# An antibody Fv against a DUF721 domain, substitution by substitution

Let's begin with the surface the antibody covers. Our target is a DUF721 domain-containing protein from Oscillatoriales. At the centre of the site, a tryptophan and two leucines form a hydrophobic patch together with one face of a helix near the start of the chain. Around them runs a polar rim, rich in arginine.

The target sequence: MNNIESVAIERFQTRSPIDLDSCQLNRELVGSRVVMVIDCPSTEKCHQLWRDRYLLMRRCLDLWLAHQIVISYKGHPYGRTPMRQSLA

The starting antibody: VH: EVQLVQSGAEVKKPGSSVKVSCKASGGTFSESNISWVRQAPGQGLEWMGVIFLMMDLPNYAQKFQGRVTITADESTSTAYMELSSLRSEDTAVYYCARPYHDDETGKRKTYWGQGTLVTVSS VL: NFMLTQPHSVSESPGKTVTISCTRSSGSIGVNPVQWYQQRPGSAPTTVIYDDSKRPSGVPDRFSGSIDSSSNSASLTISGLKTEDEADYYCQSVDSILFTAVFGGGTKLTVL

Predicted complex (target, then binder):
């Protein structure tokens, strides 16, 4: 277990402006890119996170945590953001 | 506009410590990270560590582990780097650097402080 | 941990094109975005390329960046070379596992 990785994920989760406490967060390598997978306990939570996905992605980029977010429900993908978001 | 202003040059004796400050103005201090990078005379850029401001979470290059401490004070928008047990090879210009994301244009740029020369001599 | 390797120096005549390479020693170059910095003597570095190939505002379009997966490298290309481009150039990427940044060793560009 990477000590800084577990602290970074914990603080990303607990200091989020969006409530992530009921979710499970993991980093995965998809192709050549690091992805933050946020597994939700309900489809209602999925919808909430999907609405605010770009805020979550911006925070992942700023913390060197991931380049894409995948929101899932019971292990099945609900949605994924594009790689390396740019807000124009 | 974003600006990073560092503390002035220092002359230190071996075995002592130095603490360099980096005051940010413009933009939002808490949104990103601040890295510390040094450059010895005639040499390349060497990354020392980072602080992720939203999380108050520092991390250091293995070479500096145990000698470097990076902190930040959000109330003054200032980051600090302290390097202890100084040796002559620590003589360098020390830079702070902050990535900035312009939400309006979607473009990014890294802002650098002007550099702080730290000379370690007997 | 990985290294980014650059040539120590390159030179070319005004008006010509130069390419500076940046080769990653382990793991894919495409894992994390590559930045390029320009540094003139006595000055702090400035960004000329971010996110592999994008230019900040104010950087002329004769500066371009690219990624080559087959050689596991990034490249900075400067076309229409001007004497003011004479500087040191550094590539930079991050290690998302260790949460560290890595700079290349730097390349001195001489415009003859």
């Amino acid at each position: 277990m990477n000590n800084i990785e577990s602290v970074a994920i914990e603080r990303f989760q607990t200091r989020s402006p969006i409530d992530l406490d009921s979710c499970q967060l993991n980093r995965e390598l998809v192709g050549s890119r690091v992805v933050m997978v946020i597994d939700c306990p309900s489809t209602e939570k999925c919808h909430q996170l999907w609405r605010d996905r770009y805020l979550l992605m911006r925070r992942c980029l700023d913390l060197w945590l991931a380049h894409q977010i995948v929101i899932s429900y019971k292990g099945h993908p609900y949605g994924r953001t594009p790689m390396r978001q740019s807000l124009a | 506009e974003v600006q990073l202003v560092q503390s002035g040059a220092e002359v230190k004796k071996p075995g002592s410590s130095v603490k360099v400050s980096c005051k940010a103005s413009g933009g939002t201090f808490s949104e990103s990270n601040i890295s510390w990078v040094r450059q010895a005379p005639g040499q390349g850029l060497e990354w020392m560590g980072v602080i992720f401001l939203m999380m108050d979470l520092p991390n250091y290059a293995q070479k500096f582990q145990g000698r470097v401490t990076i902190t930040a004070d959000e109330s003054t928008s200032t980051a600090y780097m302290e390097l202890s047990s100084l040796r002559s090879e620590d003589t360098a210009v020390y830079y702070c650097a902050r990535p900035y994301h312009d939400d309006e244009t979607g473009k990014r740029k890294t802002y650098w402080g002007q550099g702080t020369l730290v000379t370690v001599s007997s | 941990n990985f290294m980014l390797t650059q040539p120590h120096s390159v030179s070319e005549s005004p008006g010509k094109t130069v390419t500076i390479s940046c080769t990653r020693s382990s793991g894919s170059i495409g894992v994390n975005p590559v930045q390029w910095y320009q540094q003139r003597p006595g000055s702090a570095p400035t960004t000329v390329i971010y996110d592999d190939s994008k230019r900040p505002s104010g950087v002329p379009d004769r500066f371009s960046g690219s990624i080559d997966s087959s050689s596991n490298s990034a490249s900075l290309t400067i076309s229409g070379l001007k004497t003011e481009d004479e500087a040191d150039y550094y590539c930079q990427s991050v290690d998302s596992i260790l949460f560290t940044a890595v700079f290349g060793g730097g390349t001195k560009l001489t415009v003859l």

Every structure and outcome here comes from computation, and none from measurement. Numbering runs sequentially along each chain. I call antibody residues heavy or light; all others belong to the target.

At the outset, heavy Trp47, heavy Val50, heavy Phe52 and light Val94 gather around target Trp64. Heavy Met55 and heavy Leu57 lie against the helix, and light Phe99 spans both parts of the patch. Each variant is made from, and compared with, the best one so far, which I call the working design.

## Design 1: heavy valine 50 to tryptophan, light phenylalanine 99 to glutamine

This pair is predicted to be strongly deleterious. Heavy Val50, in CDR-H2, rests against Trp64, while light Phe99, in CDR-L3, touches Ile4, Glu5, Ala8, Arg27, Trp64 and Leu65. The variant cannot be placed reliably on the target, so we have no new contacts to read. Tryptophan may crowd the centre, and glutamine may be too polar for it, but we cannot separate the two. We keep the starting antibody.

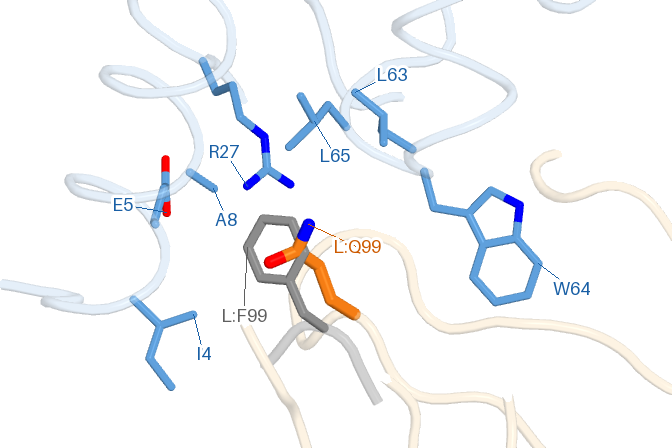
Light phenylalanine 99 to glutamine near target Ile4, Trp64 and Leu65, with the old side chain gray, the new one orange and target residues blue. Dashes in these pictures mark polar contacts in a single prediction; the discussion ignores those that don't recur across predictions.

## Design 2: light valine 31 to serine

Here the substitution is predicted to be beneficial. Light Val31 sits in CDR-L1, touching Ser32 and hydrogen bonding through its backbone to His67. Serine does both of those things too, so the contacts do not explain the gain. Perhaps a small polar side chain is more comfortable on this rim. Light Ser31 enters the working design.

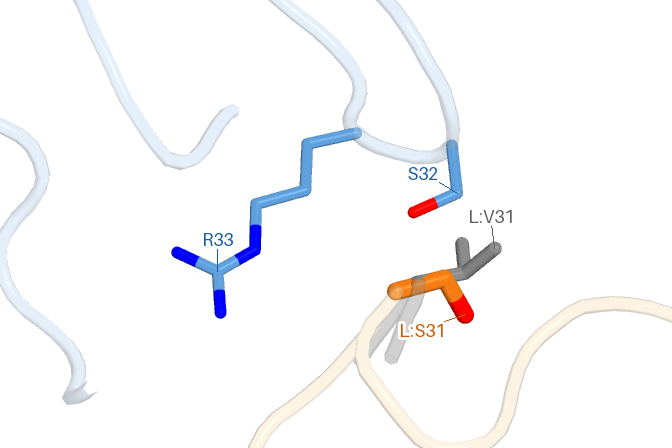
Light valine 31 to serine, beside target Ser32 and Arg33.

## Design 3: light glycine 30 to glutamate, light phenylalanine 99 to leucine

Together, these are predicted to be beneficial. In CDR-L1, light Glu30 keeps glycine's backbone hydrogen bond to Arg33 and adds one to Arg84, which light Pro33 now touches as well. Light Leu99 covers less than phenylalanine did, retaining only Trp64 and Leu65. Elsewhere, heavy Met55 loses a backbone hydrogen bond to Arg15.

An acid plausibly suits two neighbouring arginines, and leucine may be enough to cover the central patch. Either could account for the gain, and we carry both forward.

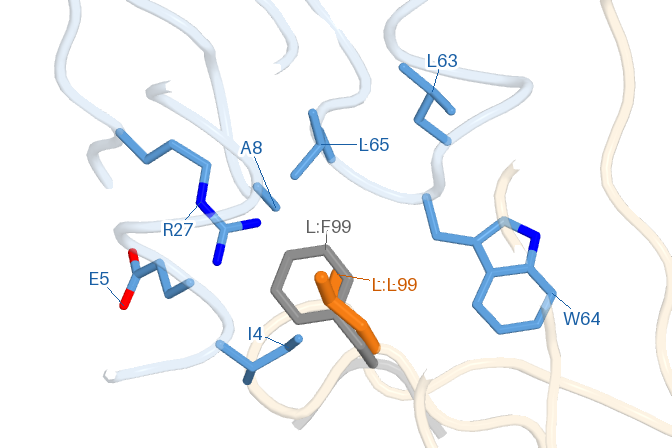
Light phenylalanine 99 to leucine, with target Ile4, Ala8, Trp64 and Leu65.

## Design 4: light glutamate 30 to arginine, light alanine 101 to lysine

The prediction for this pair is deleterious. Light Arg30 holds the backbone bond to Arg33 but drops the one to Arg84, and light Asp52 loses its salt bridge to that same arginine. In CDR-L3, light Lys101 touches Trp64, as alanine did. We have added two positive charges facing an arginine-rich surface, one of them beside the hydrophobic centre, so repulsion or the cost of burying a charge could be responsible. Neither is kept.

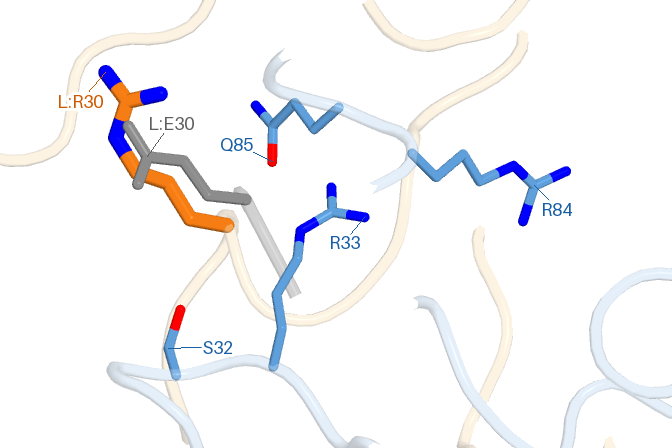
Light glutamate 30 to arginine, near target Arg33 and Arg84.

## Design 5: heavy asparagine 33 to isoleucine, heavy aspartate 103 to tyrosine

These substitutions are predicted to be neutral. Heavy Asn33, in CDR-H1, hydrogen bonds to the backbone of Asp62; isoleucine leans on Trp64 instead. In CDR-H3, the salt bridge from heavy Asp103 to Arg58 gives way to a tyrosine that lies against Arg58 and hydrogen bonds to Asp62. Heavy Met54 gains Phe12, while heavy His101 loses Arg58. It looks like an even trade, and the working design stands.

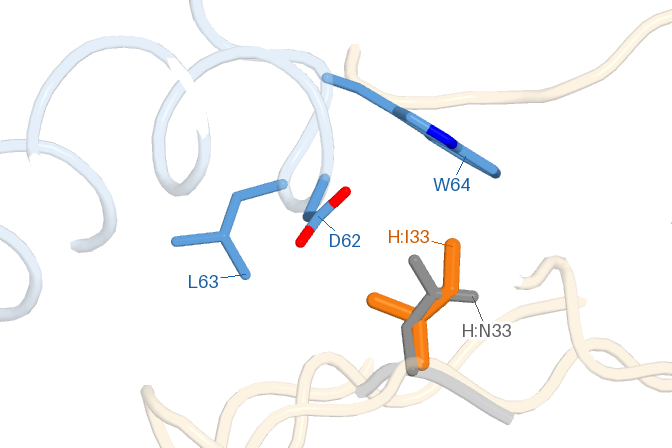
Heavy asparagine 33 to isoleucine, beside target Asp62, Leu63 and Trp64.

## Design 6: heavy leucine 57 to arginine

This single substitution is predicted to be strongly deleterious. In the working design, heavy Leu57 of CDR-H2 nestles against Ile4, Val7 and Ala8, the nonpolar face of the helix. With arginine, no trustworthy arrangement of the complex emerges. Those three side chains offer nothing to compensate a buried charge, so I infer that this spot needs hydrophobic cover. Leucine stays.

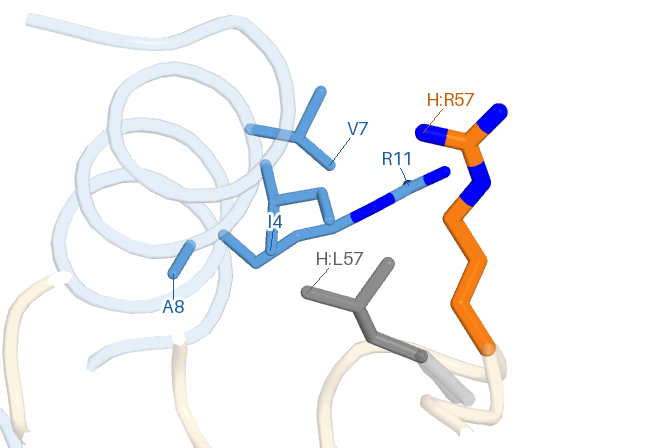
Heavy leucine 57 to arginine, with target Ile4, Val7, Ala8 and Arg11.

## Design 7: light serine 31 to alanine, light leucine 99 to methionine

This combination is predicted to be deleterious. Light Ala31 touches Ser32 and Arg33 but lacks serine's backbone bond to His67. Light Met99 keeps Leu65 and reaches Ala8, at the expense of Trp64. Light Ser96 also loses its hydrogen bond to the Trp64 backbone, and light Pro33 leaves Arg84. A few contacts form elsewhere, but a looser hold around Trp64 and His67 may outweigh them. We set both substitutions aside.

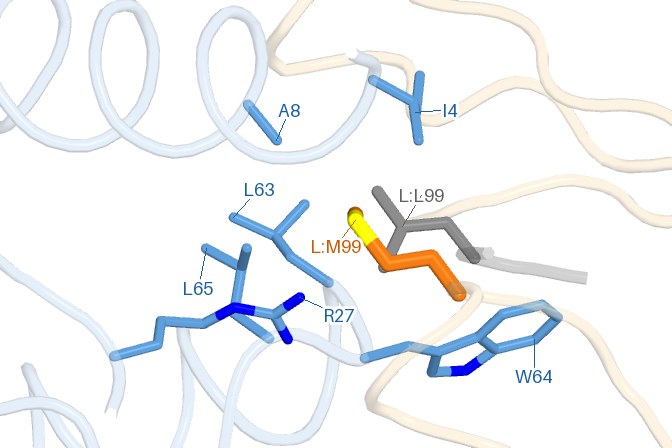
Light leucine 99 to methionine, among target Ala8, Trp64 and Leu65.

## Design 8: heavy histidine 101 to phenylalanine, light alanine 101 to isoleucine

A deleterious effect is predicted for these two. Each new residue keeps its predecessor's partner: Arg58 for heavy Phe101 in CDR-H3, and Trp64 for light Ile101. The differences appear elsewhere. Light Asn32 loses its hydrogen bond to His67, and light Pro33 moves from Arg84 to Ser86 and Leu87. Added bulk may nudge CDR-L1 out of place, though we cannot say which substitution would do it. The working design is unchanged.

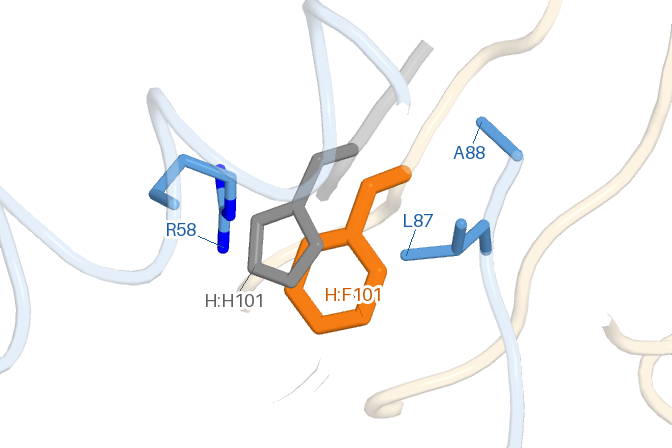
Heavy histidine 101 to phenylalanine, near target Arg58, Leu87 and Ala88.

## Design 9: heavy phenylalanine 52 to aspartate, light leucine 99 to phenylalanine

This design is predicted to be strongly deleterious. Heavy Phe52, in CDR-H2, covers Leu63 and Trp64, whereas aspartate finds no lasting partner. The antibody shifts on the target, and heavy Met54 comes away from Arg59 and Leu63. Two new salt bridges on the rim do not rescue it.

Light Phe99 recovers the contacts it had at the start. Since earlier working designs accommodated it, I suspect mainly the exchange of an aromatic ring for a charge at heavy 52, although that is not tested alone. We take neither forward.

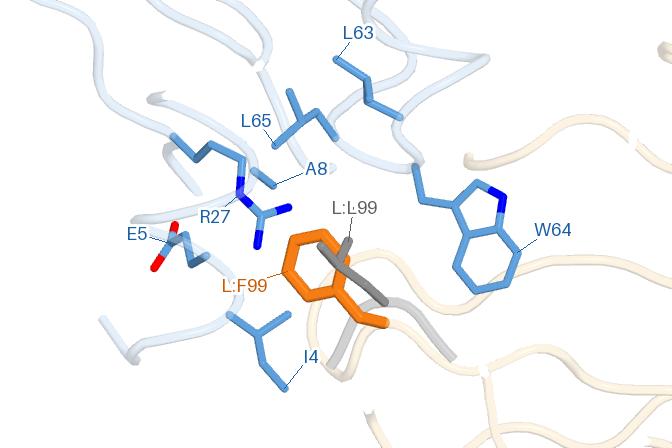
Light leucine 99 to phenylalanine, with target Ile4, Arg27, Trp64 and Leu65.

## Design 10: heavy leucine 57 to asparagine

Asparagine here is predicted to be strongly deleterious. It gives up leucine's contacts with Ile4, Val7 and Ala8 and only grazes Arg11. The light chain feels it too: light Leu99 loses Leu65, and light Pro33 loses Arg84. Asparagine is uncharged and close to leucine in size, which suggests that arginine's problem went beyond charge and bulk. Both replace a hydrophobic side chain, and we again keep leucine.

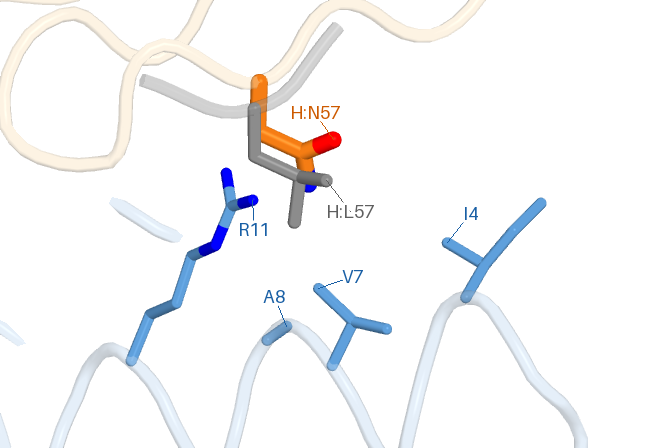
Heavy leucine 57 to asparagine, beside target Ile4, Val7, Ala8 and Arg11.

## Design 11: heavy methionine 54 to tyrosine, light serine 31 to aspartate

The predicted effect is neutral. In CDR-H2, heavy Tyr54 retains methionine's contacts with Arg59 and Leu63 and adds hydrogen bonds to Arg15 and Ser16. Light Asp31 trades serine's Ser32 contact and His67 hydrogen bond for a salt bridge to Arg33, packing against His67 and a backbone bond to Arg84. Heavy Arg108 also pairs with Asp62.

Against that, heavy His101 and heavy Asp103 both release Arg58, and light Glu30 loses its bond to Arg33. Notice that richer contacts at the substituted positions need not improve the whole. The working design remains as it was.

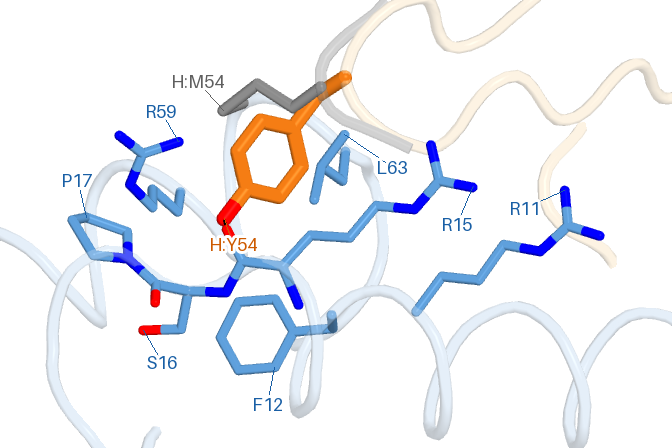
Heavy methionine 54 to tyrosine, near target Arg15, Ser16, Arg59 and Leu63.

## Design 12: heavy aspartate 103 to valine, light proline 33 to serine

These two are predicted to be deleterious. Heavy Val103 cannot make aspartate's salt bridge to Arg58 and settles on nothing else. Light Ser33 touches Ser86 where proline touched Arg84, and the salt bridge from light Asp52 to Arg84 disappears, although heavy Arg108 gains one to Asp62. The Arg58 bridge was also lost in two neutral designs, so the weakened hold on Arg84 seems the likelier cause. Both substitutions are dropped.

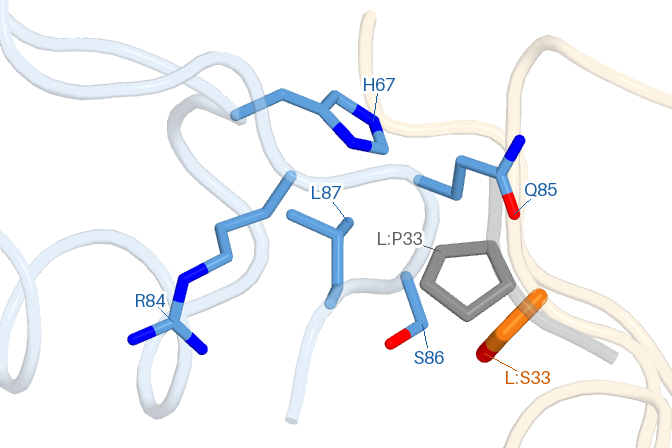
Light proline 33 to serine, with target His67, Arg84 and Ser86.

## Design 13: heavy leucine 57 to glycine, heavy glycine 106 to glutamate

The pair is predicted to be strongly deleterious. With no side chain, heavy Gly57 leaves Ile4, Val7 and Ala8 and merely brushes Arg11. Heavy 106, in CDR-H3, has no consistent target contact as either residue. Heavy Asn59 loses Ile4, light Pro33 and light Asp52 lose Arg84, and CDR-H3 picks up contacts at the target's tail. Given the other two replacements of heavy Leu57, its removal is the probable explanation. We keep the working design.

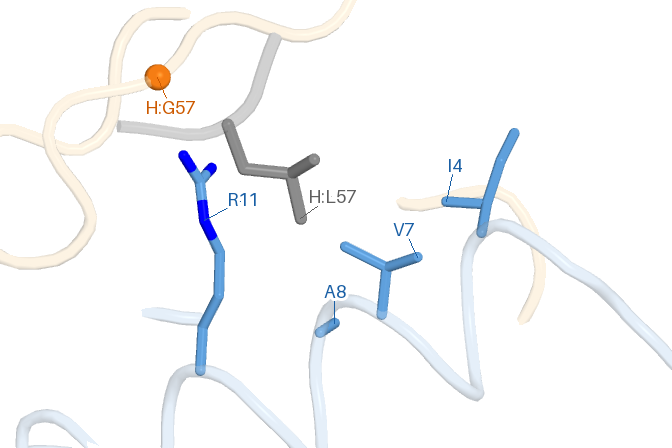
Heavy leucine 57 to glycine, opposite target Ile4, Val7, Ala8 and Arg11.

## Design 14: heavy methionine 55 to isoleucine, light serine 31 to leucine

This pairing is predicted to be beneficial. In CDR-H2, heavy Ile55 preserves methionine's contacts with Ala8, Arg11 and Leu63, including the backbone bond to Arg11, and loses Phe12. Light Leu31 spreads across Ser32, Arg33 and His67, and its backbone bonds to Arg84 in place of His67. Salt bridges form from light Asp51 to Arg84 and from heavy Arg108 to Asp62, while heavy Asp103 loses Arg58 and light Glu30 loses its bond to Arg33.

The gain may come from fuller engagement of Arg84, or from a less flexible hydrophobic residue against the helix. Leucine's presence also cautions us against reading design 2 as a demand for polarity at light 31. Both substitutions join the working design.

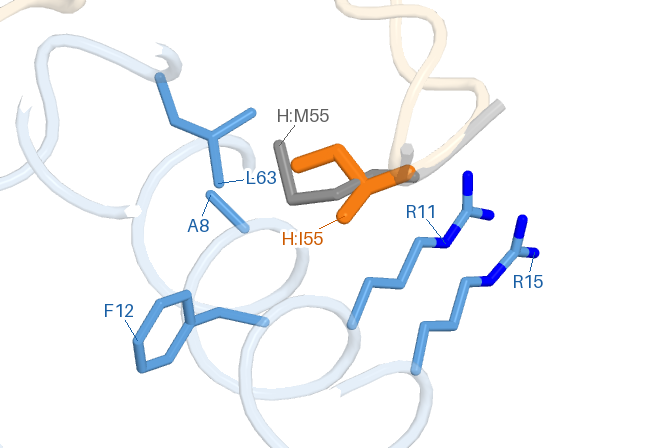
Heavy methionine 55 to isoleucine, among target Ala8, Arg11, Phe12 and Leu63.

## Design 15: heavy glycine 106 to aspartate, light aspartate 52 to glutamate

Here the prediction is neutral. Heavy 106 still makes no persistent contact, and light Glu52, in CDR-L2, maintains aspartate's salt bridge to Arg84. Light Asn32 gains packing against His67, while light Glu30 and light Leu31 lose their backbone bonds to Arg84 and heavy Arg108 loses Asp62. Either acid seems able to serve at light 52, but neither substitution is adopted.

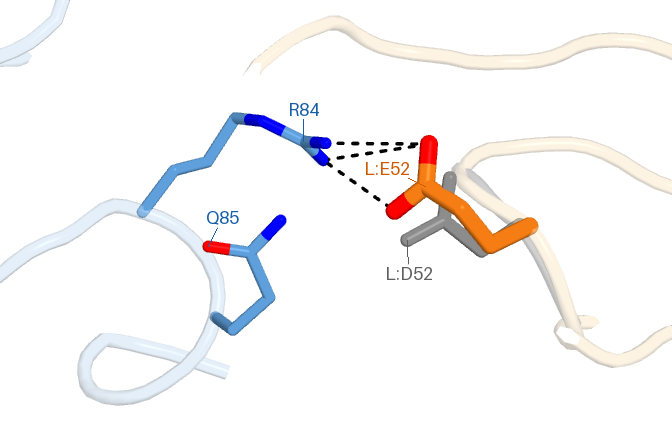
Light aspartate 52 to glutamate, beside target Arg84 and Gln85.

## The resulting antibody

The best of the series is design 14. It differs from the start by heavy methionine 55 to isoleucine, light glycine 30 to glutamate, light valine 31 to leucine and light phenylalanine 99 to leucine. Together these are predicted to be strongly beneficial, and the interface is modelled with confidence.

Its sequence: VH: EVQLVQSGAEVKKPGSSVKVSCKASGGTFSESNISWVRQAPGQGLEWMGVIFLMIDLPNYAQKFQGRVTITADESTSTAYMELSSLRSEDTAVYYCARPYHDDETGKRKTYWGQGTLVTVSS VL: NFMLTQPHSVSESPGKTVTISCTRSSGSIELNPVQWYQQRPGSAPTTVIYDDSKRPSGVPDRFSGSIDSSSNSASLTISGLKTEDEADYYCQSVDSILLTAVFGGGTKLTVL

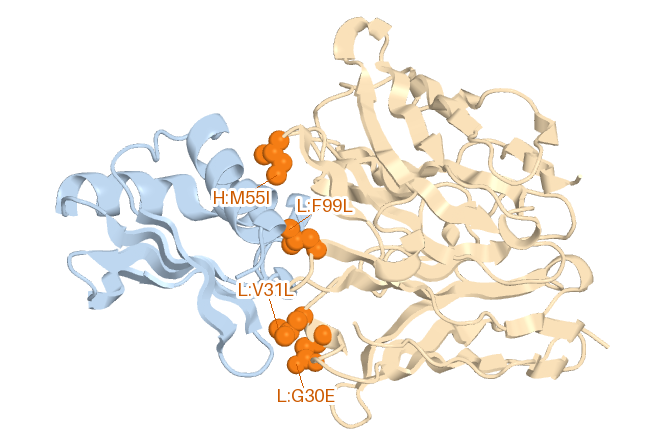
The whole final complex, with the target pale blue, the antibody pale orange and the side chains that differ from the start as orange spheres.

## What this target wants from a binder

First, the predictions favor hydrophobic cover for the central patch. The clearest case is heavy Leu57 against Ile4, Val7 and Ala8, with heavy Ile55 alongside. Target Leu63, Trp64 and Leu65 are met by the aromatic rings of heavy Trp47 and Phe52, and by modest aliphatic side chains at heavy 50 and light 94, 99 and 101.

Second, they favor a light chain that engages Arg84 and His67. That means acids at light 51 and 52 for salt bridges, proline at light 33, and hydrogen bonds from light Asn32 and the CDR-L1 backbone, with glutamate at light 30 and leucine at light 31 in the best combination. There appears to be more freedom at heavy 33, 54, 103 and 106.

Finally, the predictions argue against a polar or missing side chain at heavy 57. With less certainty, because these substitutions came in pairs, they also disfavor a charge at heavy 52, extra bulk at heavy 50 or light 101, a polar residue at light 99, and added positive charge on the light chain where it faces this arginine-rich surface.